# Substitutions in a minibinder against Schistosoma regulator of microtubule dynamics protein 1

A glutamate stands out as the only acidic residue in a patch of lysines, hydrophobic side chains and loop backbone on Schistosoma regulator of microtubule dynamics protein 1. This patch was the site for a 65-residue minibinder. All structures and binding effects described here were computed, and none was measured.

Target sequence, possibly one domain of the protein: MNAAKKAMEKNPNHANSLTWYGILWDEHNNLKGFLERFKNISELYDIWIRSEKADPNNFITESSLGIWYFIMTDVYRTKPELFKGTKYTGSEFSYESALKHMLKCEELAPMRSVITLAYLAKCYARLGQKDKAKEYGLKVLNYPAHHVEADEAKEEVKELLQTSK

Starting binder: GKVEKKNLTEEEYEELYDYAKENAVGPLEIESEDLIKTIFEDEDGNLTLLFKYKDGTYEVVRYIN

Backbone model:
């Protein structure tokens, strides 16, 4: 663990996509990856909160917090016993909290984070707001980048929009 | 995707705890005022949460693939 965890502690925005990838896709078949990411995700919140206080205009920090709330809400809804005995009661987690941070990310830096756009689509779908989910999903599908994260985001959004018809 | 919950005897708890410490993928242990929770992959590959409560009771929760 040590090198990846140390990198996340020193530069949380750099580690964002690497840490969240496995959690994003639901850990049905990769328990070791899930356990490592779950342990690390609980430690990242305080780092990102301090980063937000130090620079409230950092769109990457808002993206990271939005993704944190989204994933924790998903985990709590599907596996709530993971939180028994932790400081988390579950009342902290909502898709609305995730949405707030992701929308702030887009306000600060429109169209700069394809991953944030993908999470906005997912978040609106979880909330039952299909028109908004489609709006952000189309932004992802039309995103001009061709790197690994963008390609993965586009595939996830294609699946999301098909199941949300 | 099923969840299984089962109350355990002390002997059953110790057997699972020994497995977690010696053989399992993971394990991650969290201790609070009221319980100790050990999270690991069981022999069948299921995400498994093993609880030891302050009141002397024991429980296992399995998330079945």
């Amino acid at each position: 663990m040590n090198a990846a965890k140390k990198a996340m502690e020193k530069n949380p925005n750099h580690a964002n996509s690497l840490t969240w990838y496995g959690i994003l896709w639901d850990e049905h078949n990769n328990l070791k990856g899930f356990l490592e990411r779950f342990k690390n995700i609980s430690e990242l919140y305080d780092i990102w909160i301090r980063s937000e206080k130090a620079d409230p205009n950092n769109f990457i920090t808002e993206s990271s917090l939005g993704i944190w709330y989204f994933i924790m809400t998903d985990v709590y809804r599907t596996k709530p016993e993971l939180f028994k005995g932790t400081k988390y009661t579950g009342s902290e987690f909502s898709y609305e909290s995730a949405l707030k941070h992701m929308l702030k990310c887009e306000e600060l830096a429109p169209m700069r984070s394809v991953i944030t756009l993908a999470y906005l689509a997912k978040c609106y779908a979880r909330l039952g707001q299909k028109d908004k989910a489609k709006e952000y999903g189309l932004k992802v599908l039309n995103y001009p980048a061709h790197h690994v994260e963008a390609d993965e985001a586009k595939e996830e959004v294609k699946e999301l929009l098909q199941t949300s018809k | 995707g099923k969840v299984e919950k089962k109350n355990l005897t002390e002997e059953e708890y110790e057997e699972l705890y020994d497995y977690a410490k010696e053989n399992a993928v993971g394990p991650l242990e969290i201790e609070s005022e009221d319980l100790i929770k050990t999270i690991f992959e069981d022999e069948d590959g299921n995400l498994t949460l093993l609880f030891k409560y302050k009141d002397g009771t024991y429980e296992v929760v399995r998330y079945i693939n």

The starting binder laid its strands across the target's helical residues around Leu35 and Glu81, reaching the loop at Lys84 and Gly85. It served as the first lead, and each step was made on the current lead and compared with it.

## Step 1: E41Q and F51L

Carrying E41Q and F51L, the binder was predicted to attach less firmly. Its Glu41 had rested against target Leu31, and its Phe51 against target Lys84. Neither replacement kept a steady contact, and leucine may have been too short to reach the lysine. The two effects could not be separated, and both substitutions were dropped.

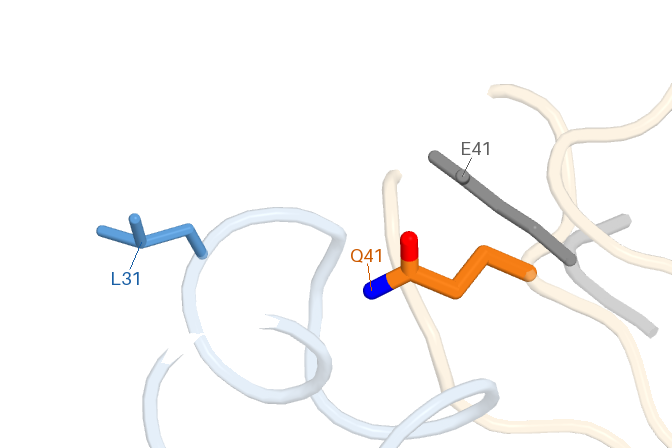
E41Q near target Leu31, with the old side chain gray, the new one orange and target residues blue. These views use one predicted model apiece and draw its polar contacts as dashes; some don't hold up in repeat predictions, and the text doesn't count them.

## Step 2: K2E

Incorporating K2E left the predicted affinity about the same. Binder position 2, on the first strand, made no steady target contact with either charge, which probably explained the indifference. Lys2 was retained.

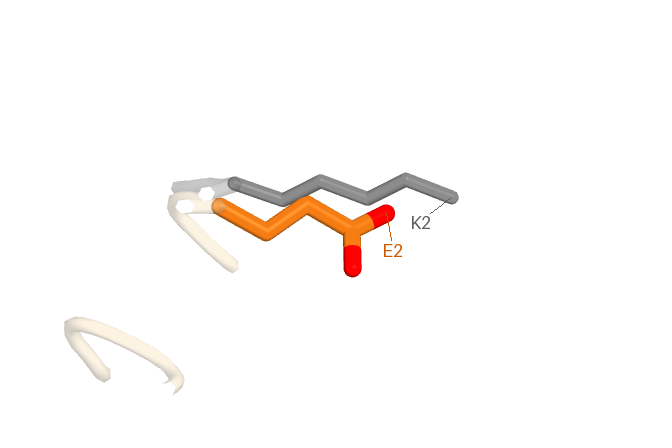
K2E, with no target residue close enough to be drawn.

## Step 3: S32F and L47N

S32F with L47N was expected to weaken the complex greatly. Binder Phe32 kept the serine's contact with target Gly85 and added Thr86. On the fourth strand, however, Leu47 had nestled among target Leu31, Phe34, Lys79 and Leu82, whereas Asn47 met only Leu35. A polar amide in this greasy spot was the likelier cause, though it was not tested alone. The pair was discarded.

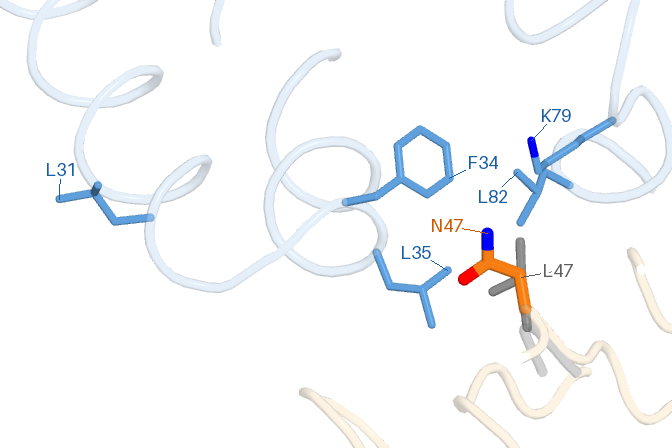
L47N with target Leu31, Phe34, Leu35, Lys79 and Leu82.

## Step 4: N7D and E43K

The N7D and E43K variant showed better predicted binding and became the current lead. Neither binder position 7, on the first strand, nor position 43, in a loop, touched the target steadily before or after. The contacts did not explain the gain.

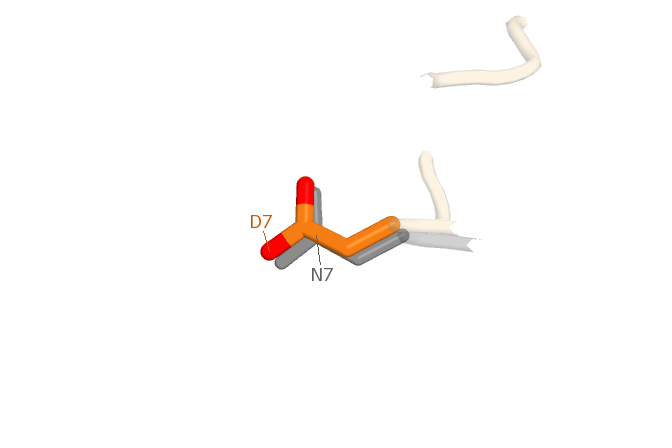
N7D, with no target residue near enough to be shown.

## Step 5: P27E and K37Q

Given P27E and K37Q, the binder was predicted to bind better. Its Glu27 only grazed target Leu35, where the proline had made no steady contact. On the third strand, Lys37 had hydrogen-bonded to the backbone of target Glu81, Leu82 and Lys84, and Gln37 kept the bonds to Glu81 and Lys84.

Binder Ile30 gained contact with target Gly85, and Glu41 moved from target Leu31 to Leu35, while other contacts with target Leu31 and Lys32 lapsed. Removing a proline may have eased the strand, or a neutral amide may have suited the lysine-rich surroundings. Both substitutions were carried forward.

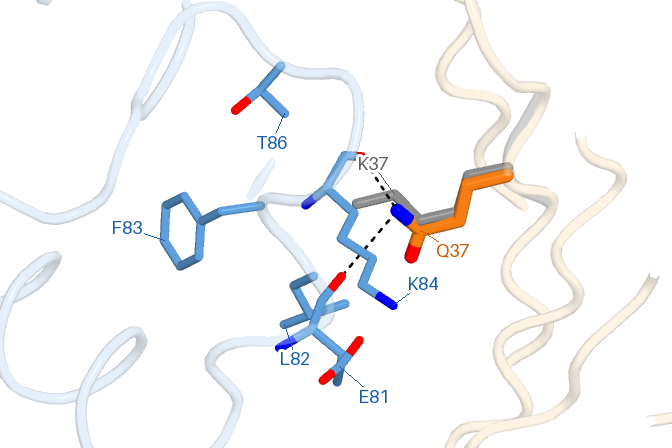
K37Q with target Glu81, Leu82, Phe83, Lys84 and Thr86.

## Step 6: G26W

With G26W, the binder was expected to attach far less firmly. Its Gly26 had only brushed target Leu35, while tryptophan lay against Lys32 and Leu35 and hydrogen-bonded to the Lys32 backbone. Further along the second strand, binder Leu28 lost target Phe38 and Ile30 lost Gly85, suggesting that the bulky ring displaced the strand. Gly26 stayed.

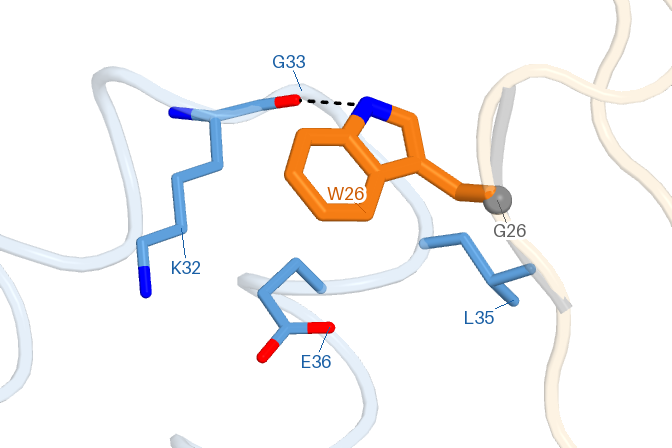
G26W with target Lys32, Gly33, Leu35 and Glu36.

## Step 7: L49E and Y63M

Incorporating L49E and Y63M sharply reduced predicted affinity, and the binder could no longer be placed reliably. Its Leu49 had covered target Glu81 and Leu82, while Tyr63 had lain against Lys79 and Glu81 and bonded to the Glu81 backbone. An acid beside Glu81 could have been repelled, and methionine lacked tyrosine's ring and hydroxyl. Neither was kept.

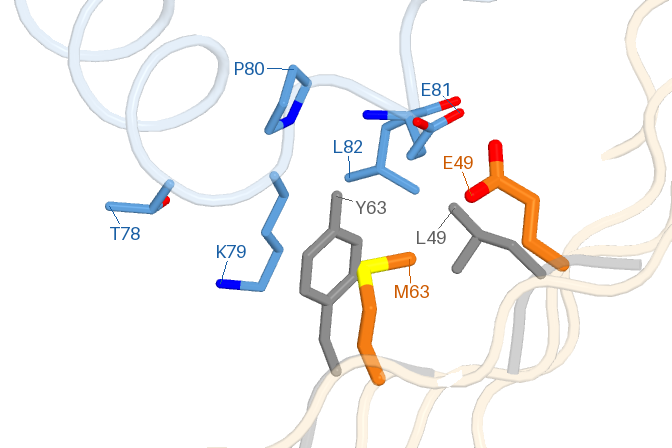
Y63M and L49E with target Thr78, Lys79, Pro80, Glu81 and Leu82.

## Step 8: I39V and E41Y

I39V with E41Y was expected to weaken the complex. Binder Val39 touched target Leu35 and Leu82, as isoleucine had. In the current lead, Glu41 hydrogen-bonded to the backbone of target Phe34 and Leu35; tyrosine touched both residues without those bonds. A carboxylate suits exposed backbone NH groups, so its removal plausibly mattered. The salt bridge from binder Lys5 to target Glu81 also gave way to one from Lys2. The lead was unchanged.

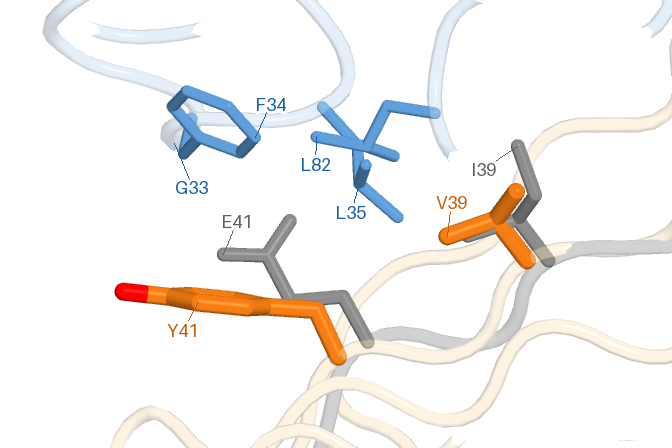
E41Y and I39V with target Gly33, Phe34, Leu35 and Leu82.

## Step 9: E27Y and L47I

The E27Y and L47I variant showed poorer predicted binding and was set aside. Binder position 27 still only skimmed target Leu35. Leu47 had sat against target Phe34, Leu35, Lys79 and Leu82, but isoleucine lost Leu35 and scarcely reached the rest. Since it branches closer to the backbone, the result suggested that shape mattered here as well as hydrophobicity.

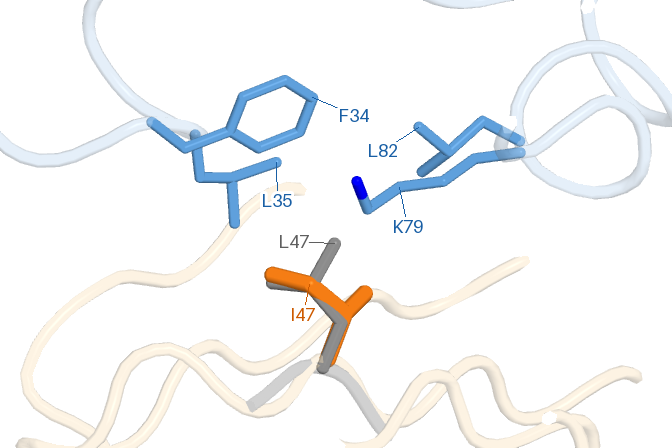
L47I with target Phe34, Leu35, Lys79 and Leu82.

## Step 10: I39V and E41K

Given I39V and E41K, the binder was predicted to bind far worse, with no dependable placement on the target. This variant differed from that of step 8 only at binder position 41, so lysine appeared more damaging there than tyrosine. A positive amine could not accept the hydrogen bonds that glutamate presumably took from the backbone of target Phe34 and Leu35. The pair was dropped.

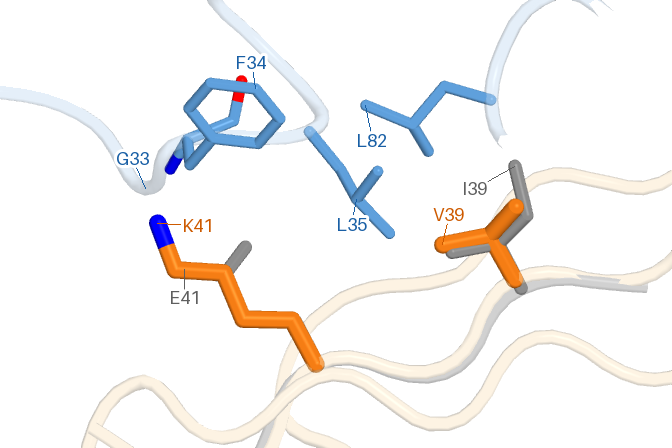
E41K and I39V, laid onto the earlier design's pose, with target Gly33, Phe34, Leu35 and Leu82.

## Step 11: L28Y

Carrying L28Y, the binder was predicted to attach about as firmly as before. Its Leu28 had touched target Phe38 and Lys39, and tyrosine touched Leu35 and Lys39 instead. Trading one hydrophobic neighbor for another apparently balanced out, and Leu28 remained.

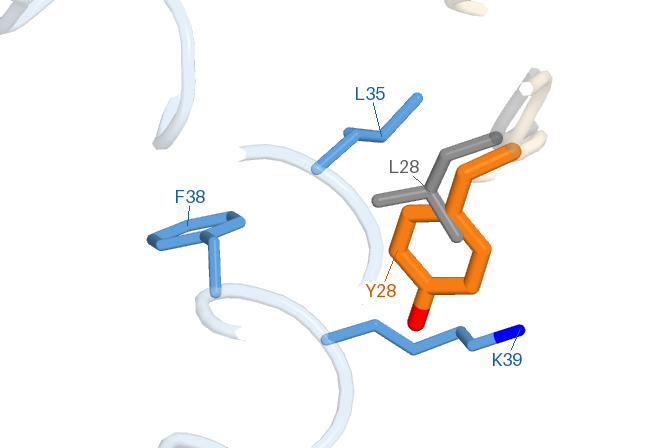
L28Y with target Leu35, Phe38 and Lys39.

## Step 12: E31Q and L49Y

Incorporating E31Q and L49Y greatly lowered predicted affinity. Binder position 31 lost only a faint contact with target Gly85, and Tyr49 met target Glu81 and Leu82 just as leucine had. The contacts offered little explanation, although the larger ring may have fitted poorly. Neither substitution was adopted.

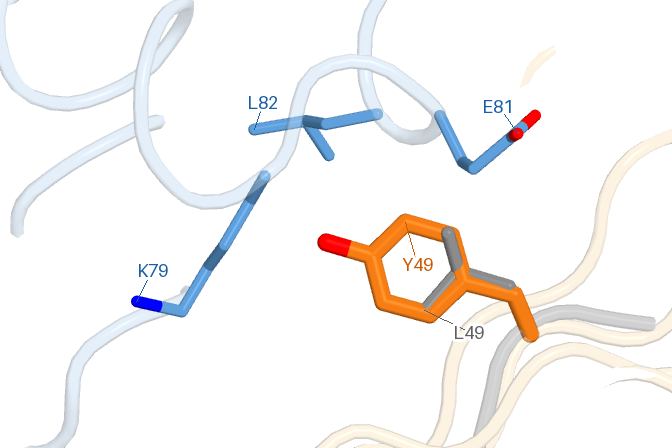
L49Y with target Lys79, Glu81 and Leu82.

## Step 13: L35W and L49I

L35W with L49I was expected to weaken the complex. Both binder positions kept their target partners, Lys84 and Gly85 for position 35 and Glu81 and Leu82 for position 49. Nearby, binder Ile30 lost target Thr86, Ser32 lost Gly85, and Glu59 lost its salt bridge to Lys84. Tryptophan may have crowded the target's loop, though isoleucine could also have contributed. Both leucines stayed.

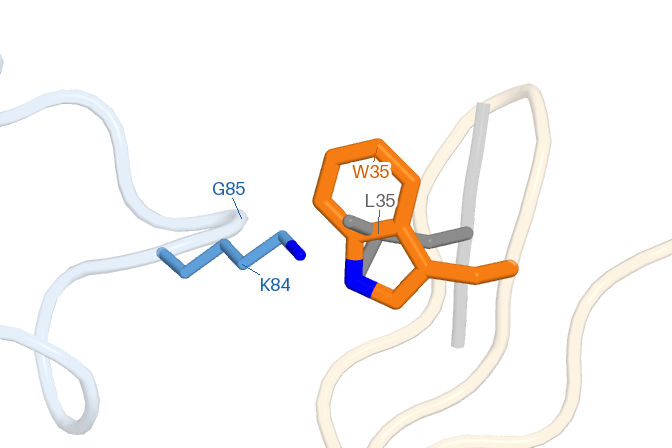
L35W with target Lys84 and Gly85.

## Step 14: I39A

The I39A variant showed better predicted binding and became the current lead. On the binder's third strand, Ile39 had touched target Leu35 and Leu82, whereas alanine touched only Leu35. Binder Leu47 also lost target Leu82. The gain therefore came with less contact, perhaps because a methyl group let the sheet settle more comfortably against the target.

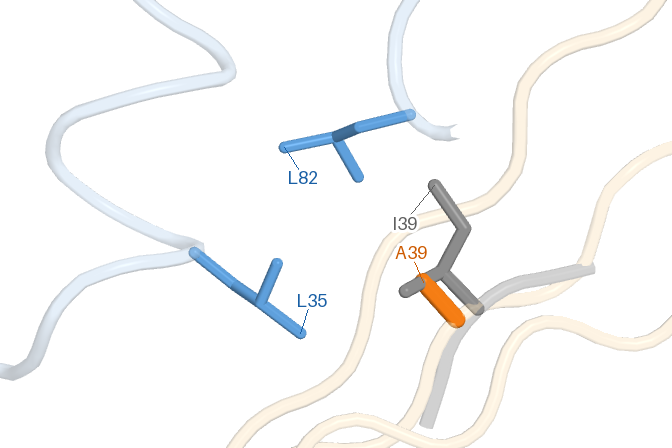
I39A with target Leu35 and Leu82.

## Step 15: Y63K

Given Y63K, the binder was predicted to bind far worse. Lys63, on its fifth strand, still touched target Lys79 and formed a salt bridge with Glu81. However, tyrosine's packing against Glu81 and its bond to that residue's backbone were gone, as was the salt bridge from binder Lys5. The new charge pair apparently could not make up for these losses, and Tyr63 was kept.

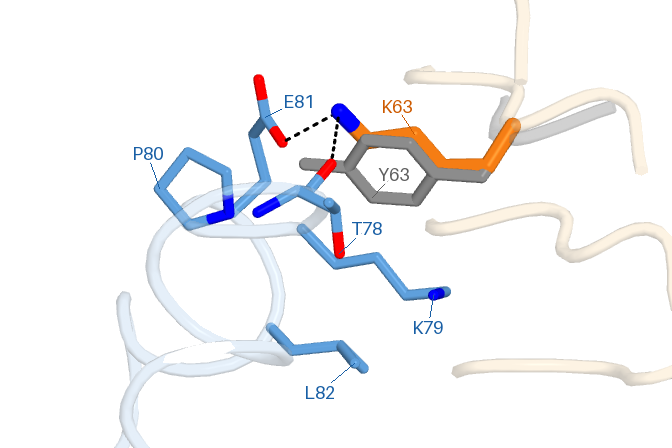
Y63K with target Thr78, Lys79, Pro80, Glu81 and Leu82.

## Step 16: E31W and Q37G

Carrying E31W and Q37G, the binder was expected to attach much less firmly. Its Trp31 lost the glutamate's marginal contact with target Gly85. In the current lead, Gln37 bonded to the backbone of target Leu82 and Lys84, and glycine made no steady contact. Losing those bonds seemed the likelier cause, and glycine may also have loosened the strand. The pair was discarded.

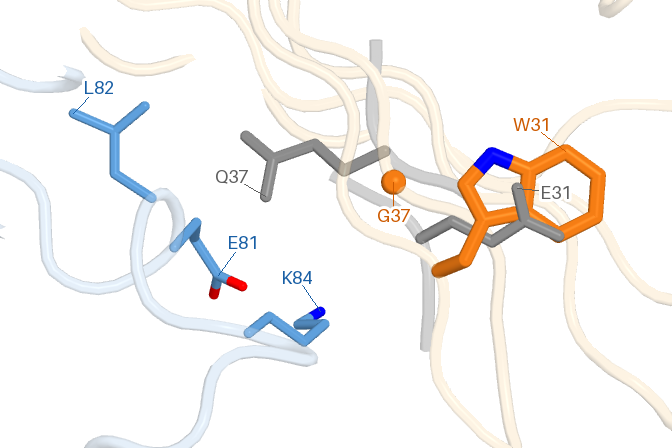
Q37G and E31W with target Glu81, Leu82 and Lys84.

## Step 17: A39W and F40Y

Incorporating A39W and F40Y markedly reduced predicted affinity. Binder position 40 merely grazed target Leu35 with either ring. Trp39 reached target Phe38 and Leu82 in addition to Leu35, but binder Leu28 lost Phe38, Ile30 lost Gly85 and Glu41 lost Phe34. The tryptophan probably acted as a wedge, consistent with the benefit of shrinking this residue. The lead was unchanged.

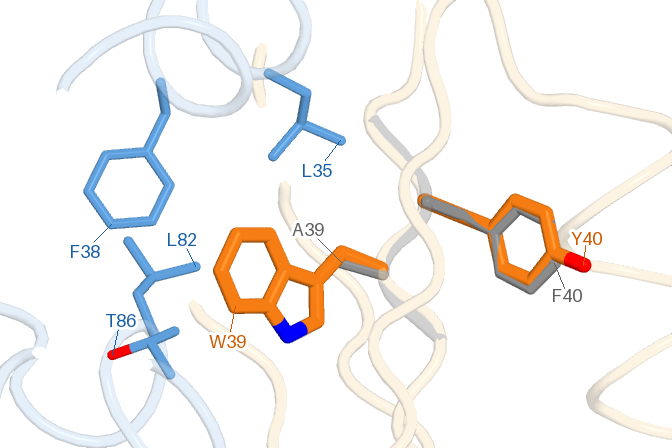
A39W and F40Y with target Leu35, Phe38, Leu82 and Thr86.

## Step 18: I30V and A39F

I30V with A39F was expected to weaken the complex severely. Binder Ile30 had lain against target Gly85 and Thr86, and the shorter valine held neither. Phe39 added target Leu82, while binder Leu28, Ser32 and Gln37 lost their links to target Leu35, Gly85 and the Leu82 backbone, respectively. Bulk at position 39 and lost reach at position 30 were both plausible causes, and neither substitution was kept.

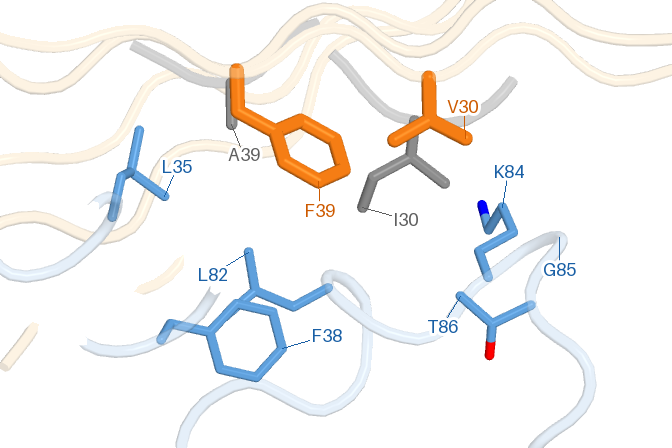
A39F and I30V with target Leu35, Phe38, Leu82, Lys84, Gly85 and Thr86.

## Step 19: Q37R and L49Y

The Q37R and L49Y variant showed far poorer predicted binding, and its position on the target was uncertain. Arginine put a large cation where binder Gln37 had bonded to the backbone of target Leu82 and Lys84. Tyr49, replacing the leucine over target Glu81 and Leu82, had also accompanied a large loss in step 12, so arginine could not be blamed alone. Both were dropped.

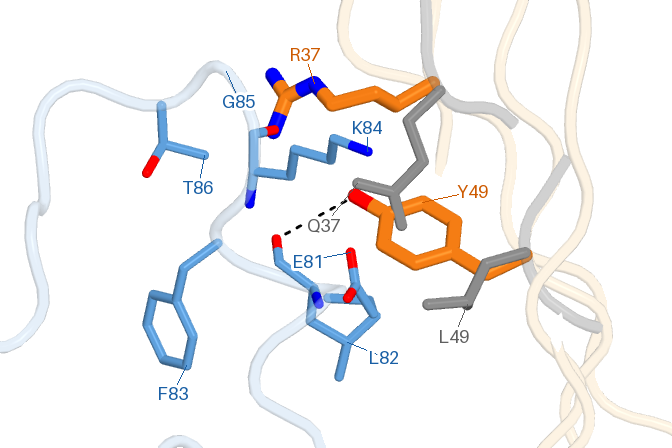
Q37R and L49Y with target Glu81, Leu82, Phe83, Lys84, Gly85 and Thr86.

## The final design and what the target wants

The best design was the lead from step 14, carrying N7D, P27E, K37Q, I39A and E43K. It was predicted to bind far better than the starting binder, with a confidently modelled interface.

Final binder: GKVEKKDLTEEEYEELYDYAKENAVGELEIESEDLIQTAFEDKDGNLTLLFKYKDGTYEVVRYIN

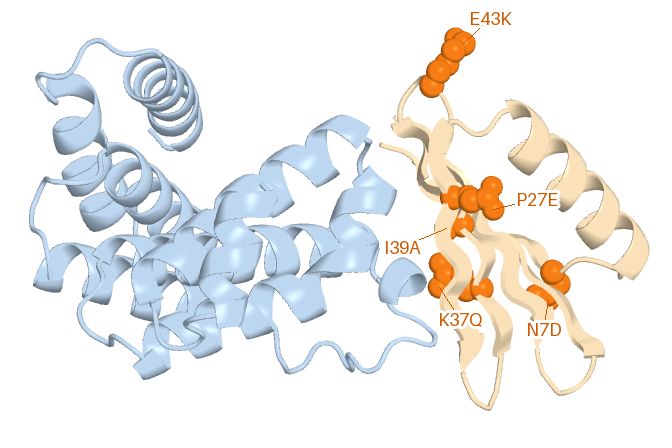
The final complex, with the target pale blue, the binder pale orange and side chains that differ from the start as orange spheres.

The predictions favored a closely fitted hydrophobic center on the binder: leucine at 47 against target Phe34, Leu35 and Lys79, leucine at 49 over target Glu81 and Leu82, and a small alanine at 39 against target Leu35. Binder Ile30, Ser32, Leu35 and Phe51 lined the target's Lys84 to Thr86 loop, while position 28 accepted leucine or tyrosine.

Around this center, they favored side chains that hydrogen-bond to target backbone: binder Glu41 to Phe34 and Leu35, Gln37 to Leu82 and Lys84, and Tyr63 to Glu81. Salt bridges from binder Lys5 to target Glu81 and from binder Glu59 to target Lys84 completed the modelled interface.

The clearest things to avoid were tryptophan at binder position 26 and lysine at 41 or 63. Evidence from paired substitutions also argued against large rings at 35, 39 and 49, and against polar or differently branched replacements for Leu47 and Leu49. Overall, the predictions favored snug fit and backbone hydrogen bonds over added bulk.